Client: One arginine on the target lies where the binder's tyrosines and a glutamate converge. The target is a bacterial carboxymuconolactone decarboxylase-like domain-containing protein, and the design is an 82-residue minibinder.

Target sequence: MSDDADLKELTRRTARRLFHSLPAGSVGYETWKRFDKTLARELSMFFTGRLYSREVISQQQRELCAVASLTVLHRPHELHAHIHAALNVGASRQQVAEVIFQQVTYGGMPVVVAALDVYARVLGERGEPFPAEEAEPRPPRAGHPRTEPGSRSPLQ

Starting binder: SDDDDIDYMTPAQKEEFAELLDNASGTKEEKKMAILDFLINHFGGVNFLDKDEMSVEEVIQVVKEYTPDKKIIEKAKKFLNQ

A model of the two together, with the target as the first chain:
Amino acid sequence: MSDDADLKELTRRTARRLFHSLPAGSVGYETWKRFDKTLARELSMFFTGRLYSREVISQQQRELCAVASLTVLHRPHELHAHIHAALNVGASRQQVAEVIFQQVTYGGMPVVVAALDVYARVLGERGEPFPAEEAEPRPPRAGHPRTEPGSRSPLQ
Amino acid sequence: SDDDDIDYMTPAQKEEFAELLDNASGTKEEKKMAILDFLINHFGGVNFLDKDEMSVEEVIQVVKEYTPDKKIIEKAKKFLNQ
Repeated sequence: MSDDADLKELTRRTARRLFHSLPAGSVGYETWKRFDKTLARELSMFFTGRLYSREVISQQQRELCAVASLTVLHRPHELHAHIHAALNVGASRQQVAEVIFQQVTYGGMPVVVAALDVYARVLGERGEPFPAEEAEPRPPRAGHPRTEPGSRSPLQ
Repeated sequence: SDDDDIDYMTPAQKEEFAELLDNASGTKEEKKMAILDFLINHFGGVNFLDKDEMSVEEVIQVVKEYTPDKKIIEKAKKFLNQ
């Protein structure tokens, strides 16, 4: 089978696995293609096909590393895509938050707040709760009577 | 592989796709583009390299990559071959 056909298929599979949940119009490929279609094609096959399909680290590890880097670099557009990708490959919502929190050590508070704003937007797009909301919710107490002090009836 | 068995389409997306396949008309090229554009609009991080050069068989393969649902796949085949 041709190496080009194999790489195109790998590129589609990797993009689907990582980025299937992005809103329409989210990918830089469409912008890049407007300036040079051949180069956009080659870049997509290299980055998405060859690089991001490698398994020396897991896809979760790869995407959590991307989230950390893009947080510190203050790249909200790219961070948006890679938070989706981290969640799609199985990182938990708490894990993504933790990776972002830790970047205060290296990039300071403003880049972390910006990244959390991006993360909130991703959660909204996915219809998913914030990690703090994953605490086991108490069911509403329907019709639960109040226990009154002294409700013991001295008999008479 | 296990990736090929994943159904990326929700029931609502399958209903919308089935309606496209039932109601859209046009040339074979327009039908191929309708399917690929549907996928791009619903799975916005995806691009299809060389999409304007894809054969009918390649477009069907792409549909299979997003859903294993045989009813949907057969509808897509009929749509592209009529």

What am I looking at?

Consultant: That is target Arg16, met by binder Tyr8, Glu65 and Tyr66. Nearby, a binder loop running through Gly44 to Asp50 stretches from target Phe19 and Leu22 across to Tyr29, Arg41 and Met45. Every structure and outcome here is a computed prediction, with no assay behind it. All swaps are in the binder, and each mutant is compared with the working design, the best so far.

Client: Does Gly45 to Ala with Leu49 to Thr, both in that loop, bind more or less avidly?

Consultant: Less avidly, by prediction. Ala45 touches target Phe19 but loses glycine's backbone hydrogen bond to it. Leu49 rests against target Tyr29, Arg41 and Met45, whereas the shorter, more polar threonine only grazes Tyr29. Either loss could matter.

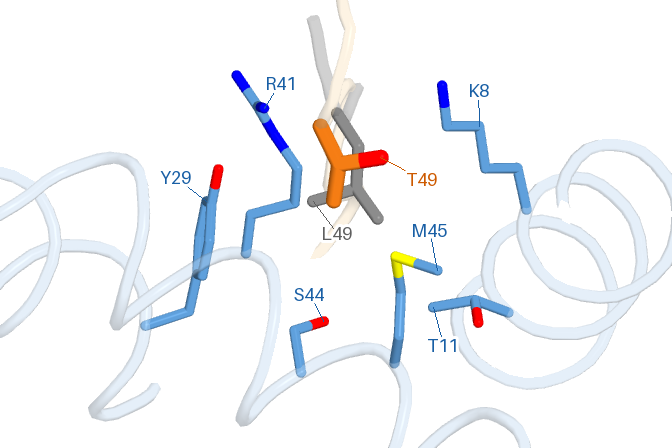
Leu49 to Thr near target Tyr29, Arg41 and Met45, with the old side chain gray, the new one orange and target residues blue. Throughout, dashed lines are the polar contacts of just the one model drawn; the description keeps to bonds found in a majority of the models.

Client: Good or bad for binding: Tyr8 to Leu in an early loop, with Glu65 to Pro in the third helix?

Consultant: Bad, as modelled. Leu8 keeps target His20 but lets go of Arg16. Proline cannot make the glutamate's salt bridges to target Arg12 and Arg16, and it may also strain the helix.

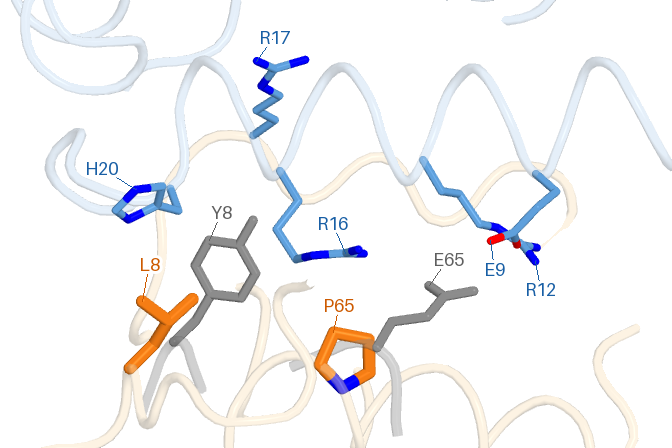
Glu65 to Pro and Tyr8 to Leu beside target Arg12, Arg16 and His20.

Client: Give a verdict on Tyr8 to His with Val46 to Ser: tighter, looser or the same?

Consultant: Predicted to be far looser. No reliable pose emerges, so there are no new contacts to read. Tyr8 lies against target Arg16 and His20, while loop residue Val46 only brushes that area. Both replacements are smaller and more polar, but the cause remains open.

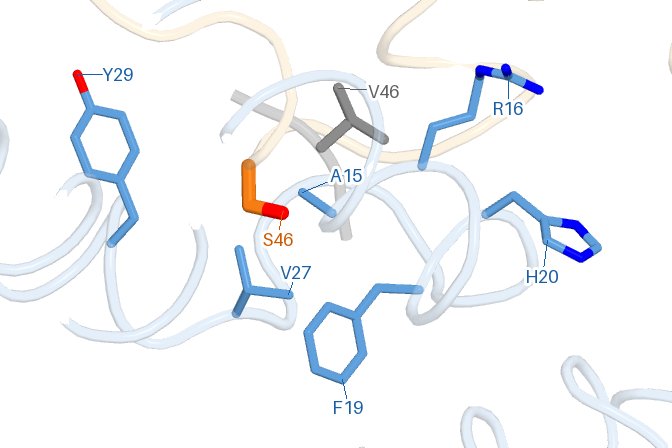
Val46 to Ser near target Ala15, Arg16 and His20.

Client: Is Asp3 to Leu, near the N-terminus, with Glu65 to Ser a downgrade?

Consultant: Yes, a predicted downgrade. Leu3 touches target Arg13 just as the aspartate does. Ser65 hydrogen-bonds to target Arg16, but the salt bridges to Arg12 and Arg16 vanish. As with proline, I suspect that losing them outweighs any relief from sitting near the target's negative Glu9.

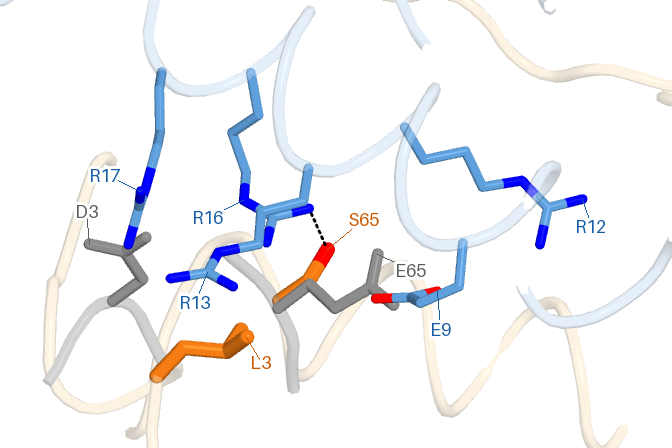
Glu65 to Ser and Asp3 to Leu beside target Arg12, Arg13 and Arg16.

Client: Would Gly45 to Asn with Asp52 to Phe bind more or less avidly?

Consultant: Much less avidly, the prediction says, and the binder finds no convincing placement. A side chain at 45 may disturb the backbone's approach to target Phe19, and phenylalanine cannot replace the salt bridge from loop residue Asp52 to target Lys37.

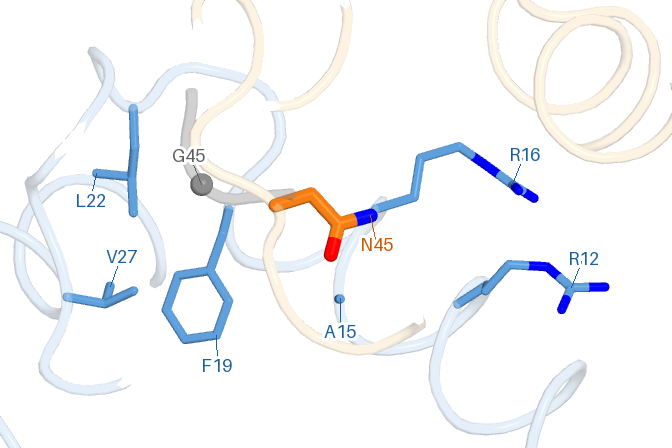
Gly45 to Asn near target Ala15, Arg16 and Phe19.

Client: Leu49 to Ile with Tyr66 to Trp, in the third helix: good or bad?

Consultant: Good for predicted binding, so this becomes the working design. Ile49 keeps target Tyr29, Arg41 and Met45 and adds Lys8. Trp66 extends from target Arg16 to His20. Binder Asn47 also gains a hydrogen bond to target Ser44, and Gly44 a backbone one to His20. A branched hydrophobe and a broader ring plausibly fit these surfaces better, though I cannot divide the credit.

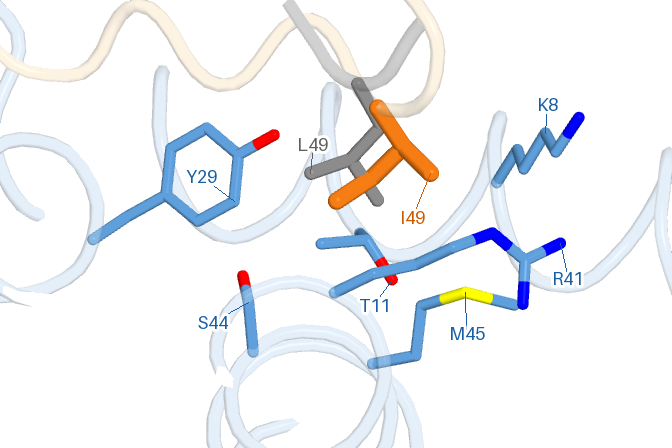
Leu49 to Ile among target Lys8, Tyr29, Arg41 and Met45.

Client: Your verdict on Gly44 to Trp with Gly45 to Met?

Consultant: Much looser, as computed. The glycines make backbone hydrogen bonds, Gly44 to target His20 and Leu22, and Gly45 to Arg16 and Phe19. All of these go. Trp44 instead leans on target Phe19, Leu22 and Val27, and Met45 on Ala15. Added hydrophobic contact apparently cannot repay the lost backbone pairing.

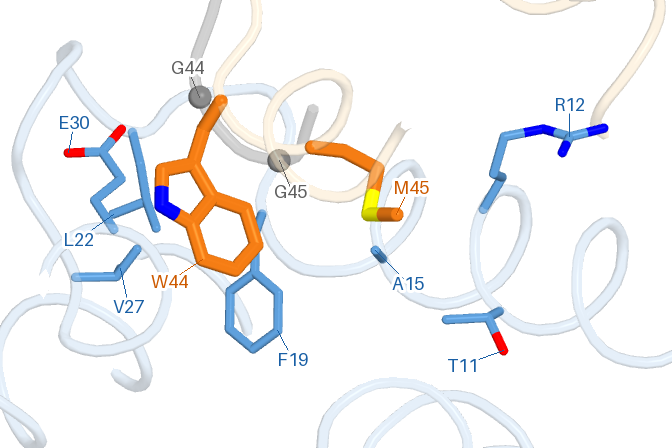
Gly44 to Trp and Gly45 to Met beside target Ala15, Phe19, Leu22 and Val27.

Client: Should I count Asn47 to Gln with Trp66 to Leu as a downgrade?

Consultant: Yes, a large one in the model. Gln47 keeps target Tyr29 and Ser44 and adds Ala15 and a hydrogen bond to Thr48. Yet the binder shifts, and its glycines lose their bonds to target Phe19, His20 and Leu22. Leu66 hardly reaches target Arg16. The longer amide may displace the loop, or the missing ring may be responsible.

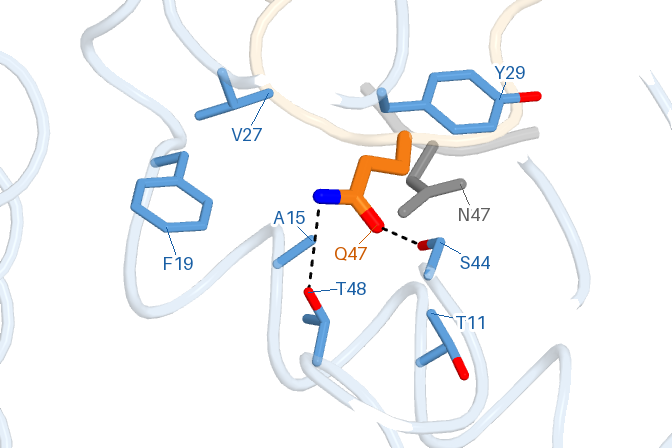
Asn47 to Gln near target Ala15, Tyr29, Ser44 and Thr48.

Client: More or less avid with Ile49 to Gln and Asp50 to Gln?

Consultant: Far less avid by prediction, with no trustworthy pose. The pair removes both the loop's hydrophobic contact around target Tyr29 and Met45 and the charge that bridges to target Lys8 and Arg41. Neutral, polar glutamine is probably a poor substitute for either.

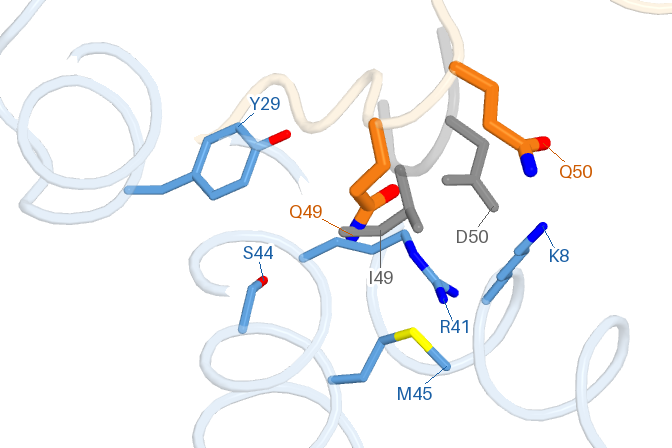
Ile49 to Gln and Asp50 to Gln near target Lys8, Tyr29, Arg41 and Met45.

Client: Is Ile40 to Arg, in the second helix, with Asn47 to Gly good or bad?

Consultant: Very bad for modelled binding. Ile40 only skims target Ala24, while the arginine brings a positive charge close to target Lys33. Gly47 gives up the hydrogen bond to target Ser44 and most of the contact with Tyr29, and binder Ile49 slips off Tyr29 and Arg41. Repulsion and a slacker loop could both contribute.

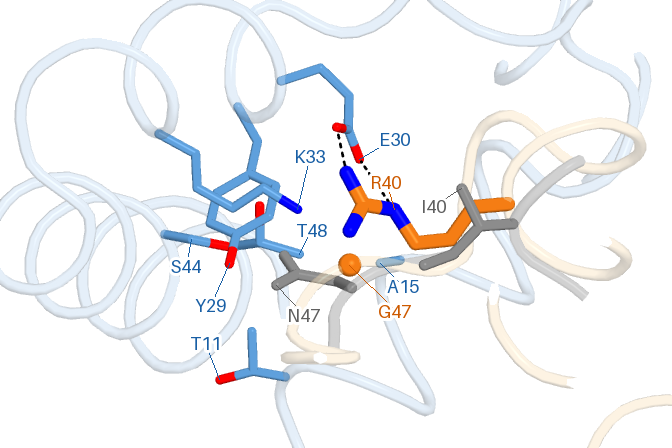
Asn47 to Gly and Ile40 to Arg near target Tyr29, Lys33 and Ser44.

Client: Tighter, looser or the same with Asp3 to Asn and Phe43 to Met?

Consultant: Tighter, as predicted, and both swaps join the working design. The contacts do not explain it well. Asp3, by now salt-bridged to target Arg17, becomes an asparagine with no lasting contact, and loop position 43 stays at the fringe near target Ala24. Elsewhere, binder Glu53 gains a salt bridge to target Lys8 and Asn47 reaches Thr11, while Gly44 and Trp66 release His20. Any benefit may be indirect.

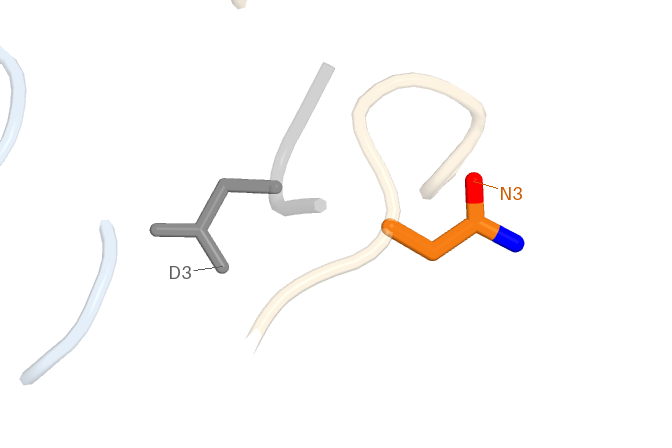
Asp3 to Asn, with the old binder laid onto the new pose and no target residue close enough to draw.

Client: Is Tyr8 to Leu with Trp66 to Gln a step down?

Consultant: Yes, a steep predicted drop. Leu8 still touches target Arg16 and His20, and both new residues hydrogen-bond to Arg16, so the local contacts hardly account for it. Arginine's flat, charged end often favors aromatic neighbors, and I infer that removing both rings is costly.

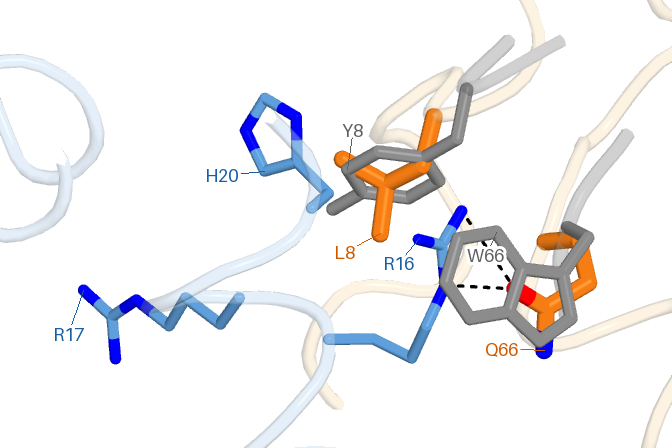
Tyr8 to Leu and Trp66 to Gln around target Arg16 and His20.

Client: Does Phe48 to Met with Ile49 to Leu bind more or less avidly?

Consultant: Less avidly, in the model. Phe48 rests on target Arg12, whereas methionine also spreads to Lys8, Thr11, Arg41 and Met45, much of the ground Ile49 covers. Leu49 is left without a stable contact. Leucine does reach that patch in the starting design, so its new neighbor may be displacing it.

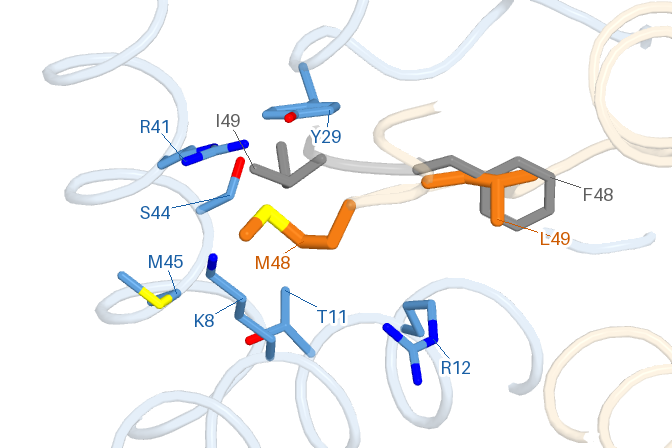
Ile49 to Leu and Phe48 to Met near target Arg12, Tyr29 and Met45, with the old binder laid onto the new pose.

Client: Good or bad: Asn47 to Ser with Phe48 to Asp?

Consultant: Very bad, by prediction. Ser47 keeps target Tyr29 but loses Thr11, Val27 and the bond to Ser44. Asp48 leaves target Arg12 for a hydrogen bond to Tyr29 and a salt bridge to Lys33, and binder Gly45 loses its backbone bonds. The new polar contacts seem to come at the expense of the loop's fit.

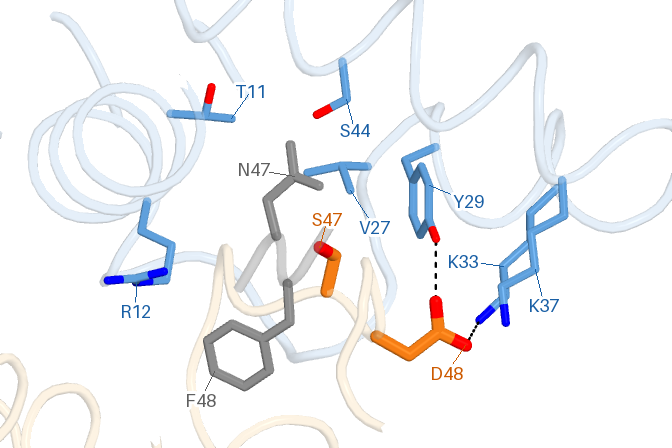
Asn47 to Ser and Phe48 to Asp near target Arg12, Tyr29, Lys33 and Ser44.

Client: What is the verdict on Gly44 to Asn with Val62 to Tyr, in the third helix?

Consultant: Far looser, as modelled. Asn44 hydrogen-bonds to the target backbone at Leu22, Pro23, Gly25 and Ser26, and Tyr62 touches target Arg12 as valine does. But the binder moves, and Gly45 parts from target Arg16 and Phe19. Either larger side chain might force that move.

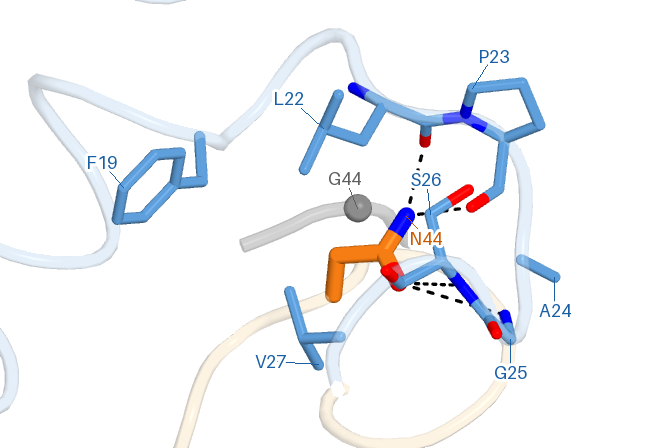
Gly44 to Asn beside target Leu22, Pro23, Gly25 and Ser26.

Client: Would Ile49 to Pro with Trp66 to Leu be a downgrade?

Consultant: Yes, the predicted loss is large. Of the isoleucine's target partners, Lys8, Thr11, Tyr29, Arg41 and Met45, proline retains only Arg41. Leu66 again scarcely meets target Arg16. Both replacements are nonpolar, which suggests that reach and shape matter as well as hydrophobicity.

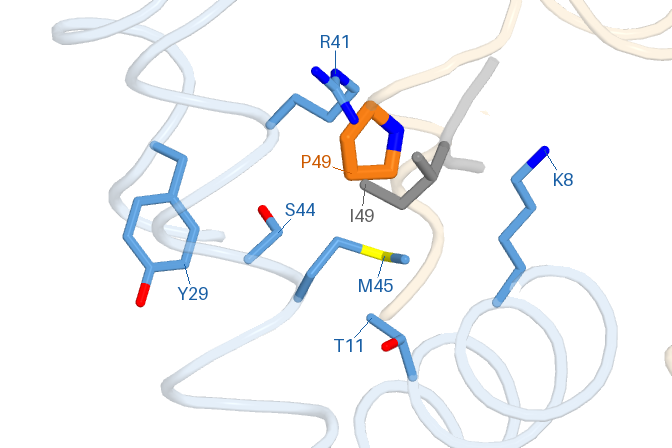
Ile49 to Pro near target Lys8, Tyr29, Arg41 and Met45.

Client: And Tyr8 to Ile with Asn47 to Ala, more or less avid?

Consultant: Predicted to be much less avid, with no dependable binding arrangement. The ring against target Arg16 and His20 goes, as does the amide that bonds to target Ser44. That fits the earlier swaps at both positions without singling out either.

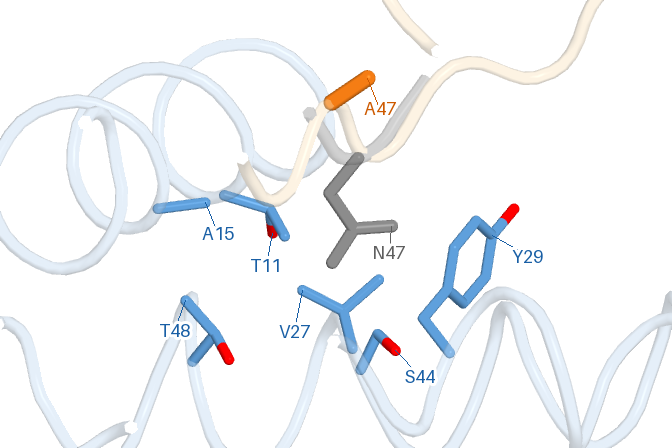
Asn47 to Ala near target Thr11, Val27, Tyr29 and Ser44.

Client: Gly45 to Lys with Asp52 to Asn: good or bad?

Consultant: Very bad in the prediction, which cannot place the binder with confidence. Asp52 by now only grazes target Lys37, so I suspect the lysine more. It puts bulk and positive charge where glycine's backbone pairs with target Arg16 and Phe19.

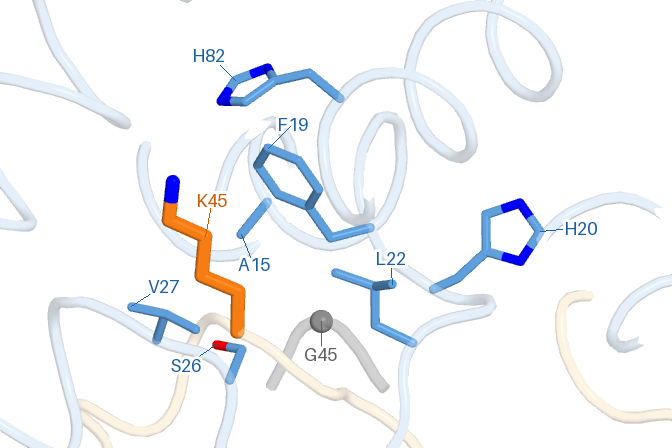
Gly45 to Lys near target Ala15, Phe19 and His20.

Client: Where does that leave the design?

Consultant: The best design carries Asp3 to Asn, Phe43 to Met, Leu49 to Ile and Tyr66 to Trp. It is predicted to bind far better than the start, with a confidently modelled interface.

Final binder: SDNDDIDYMTPAQKEEFAELLDNASGTKEEKKMAILDFLINHMGGVNFIDKDEMSVEEVIQVVKEWTPDKKIIEKAKKFLNQ

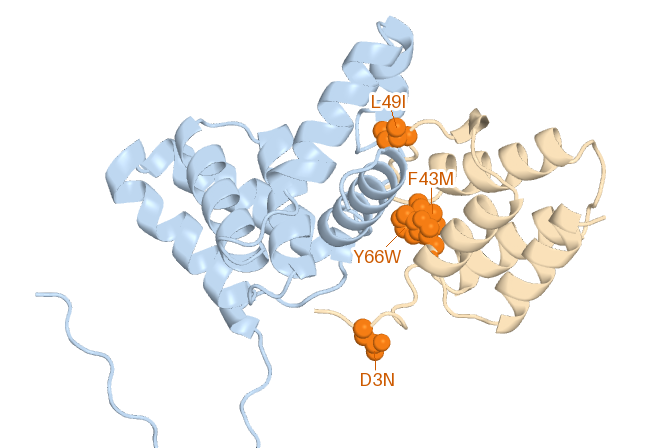
The whole final complex, with the target pale blue, the binder pale orange and side chains that differ from the start as orange spheres.

Client: So what does this target want from a binder?

Consultant: The swaps come in pairs, so each preference is an inference. The predictions favor a closely fitted loop: glycines at 44 and 45 for backbone bonds to target Leu22, Arg16 and Phe19, Asn47 to reach Ser44, Phe48 against Arg12, and a branched hydrophobe, preferably Ile49, in the patch around Tyr29 and Met45. They favor aromatic rings at binder positions 8 and 66 beside target Arg16. They also favor acidic side chains facing the target's positive ones, with Asp50 and Glu53 at Lys8, Asp50 also at Arg41, and Glu65 at Arg12 and Arg16. Binder positions 3 and 43 appear more forgiving.

The predictions argue against side chains on those glycines, resizing Asn47, a polar residue or proline at 49, giving up the rings or the acids at 50 and 65, and positive charge near target Lys33. They also disfavor trading the loop's backbone pairing for extra side-chain contacts.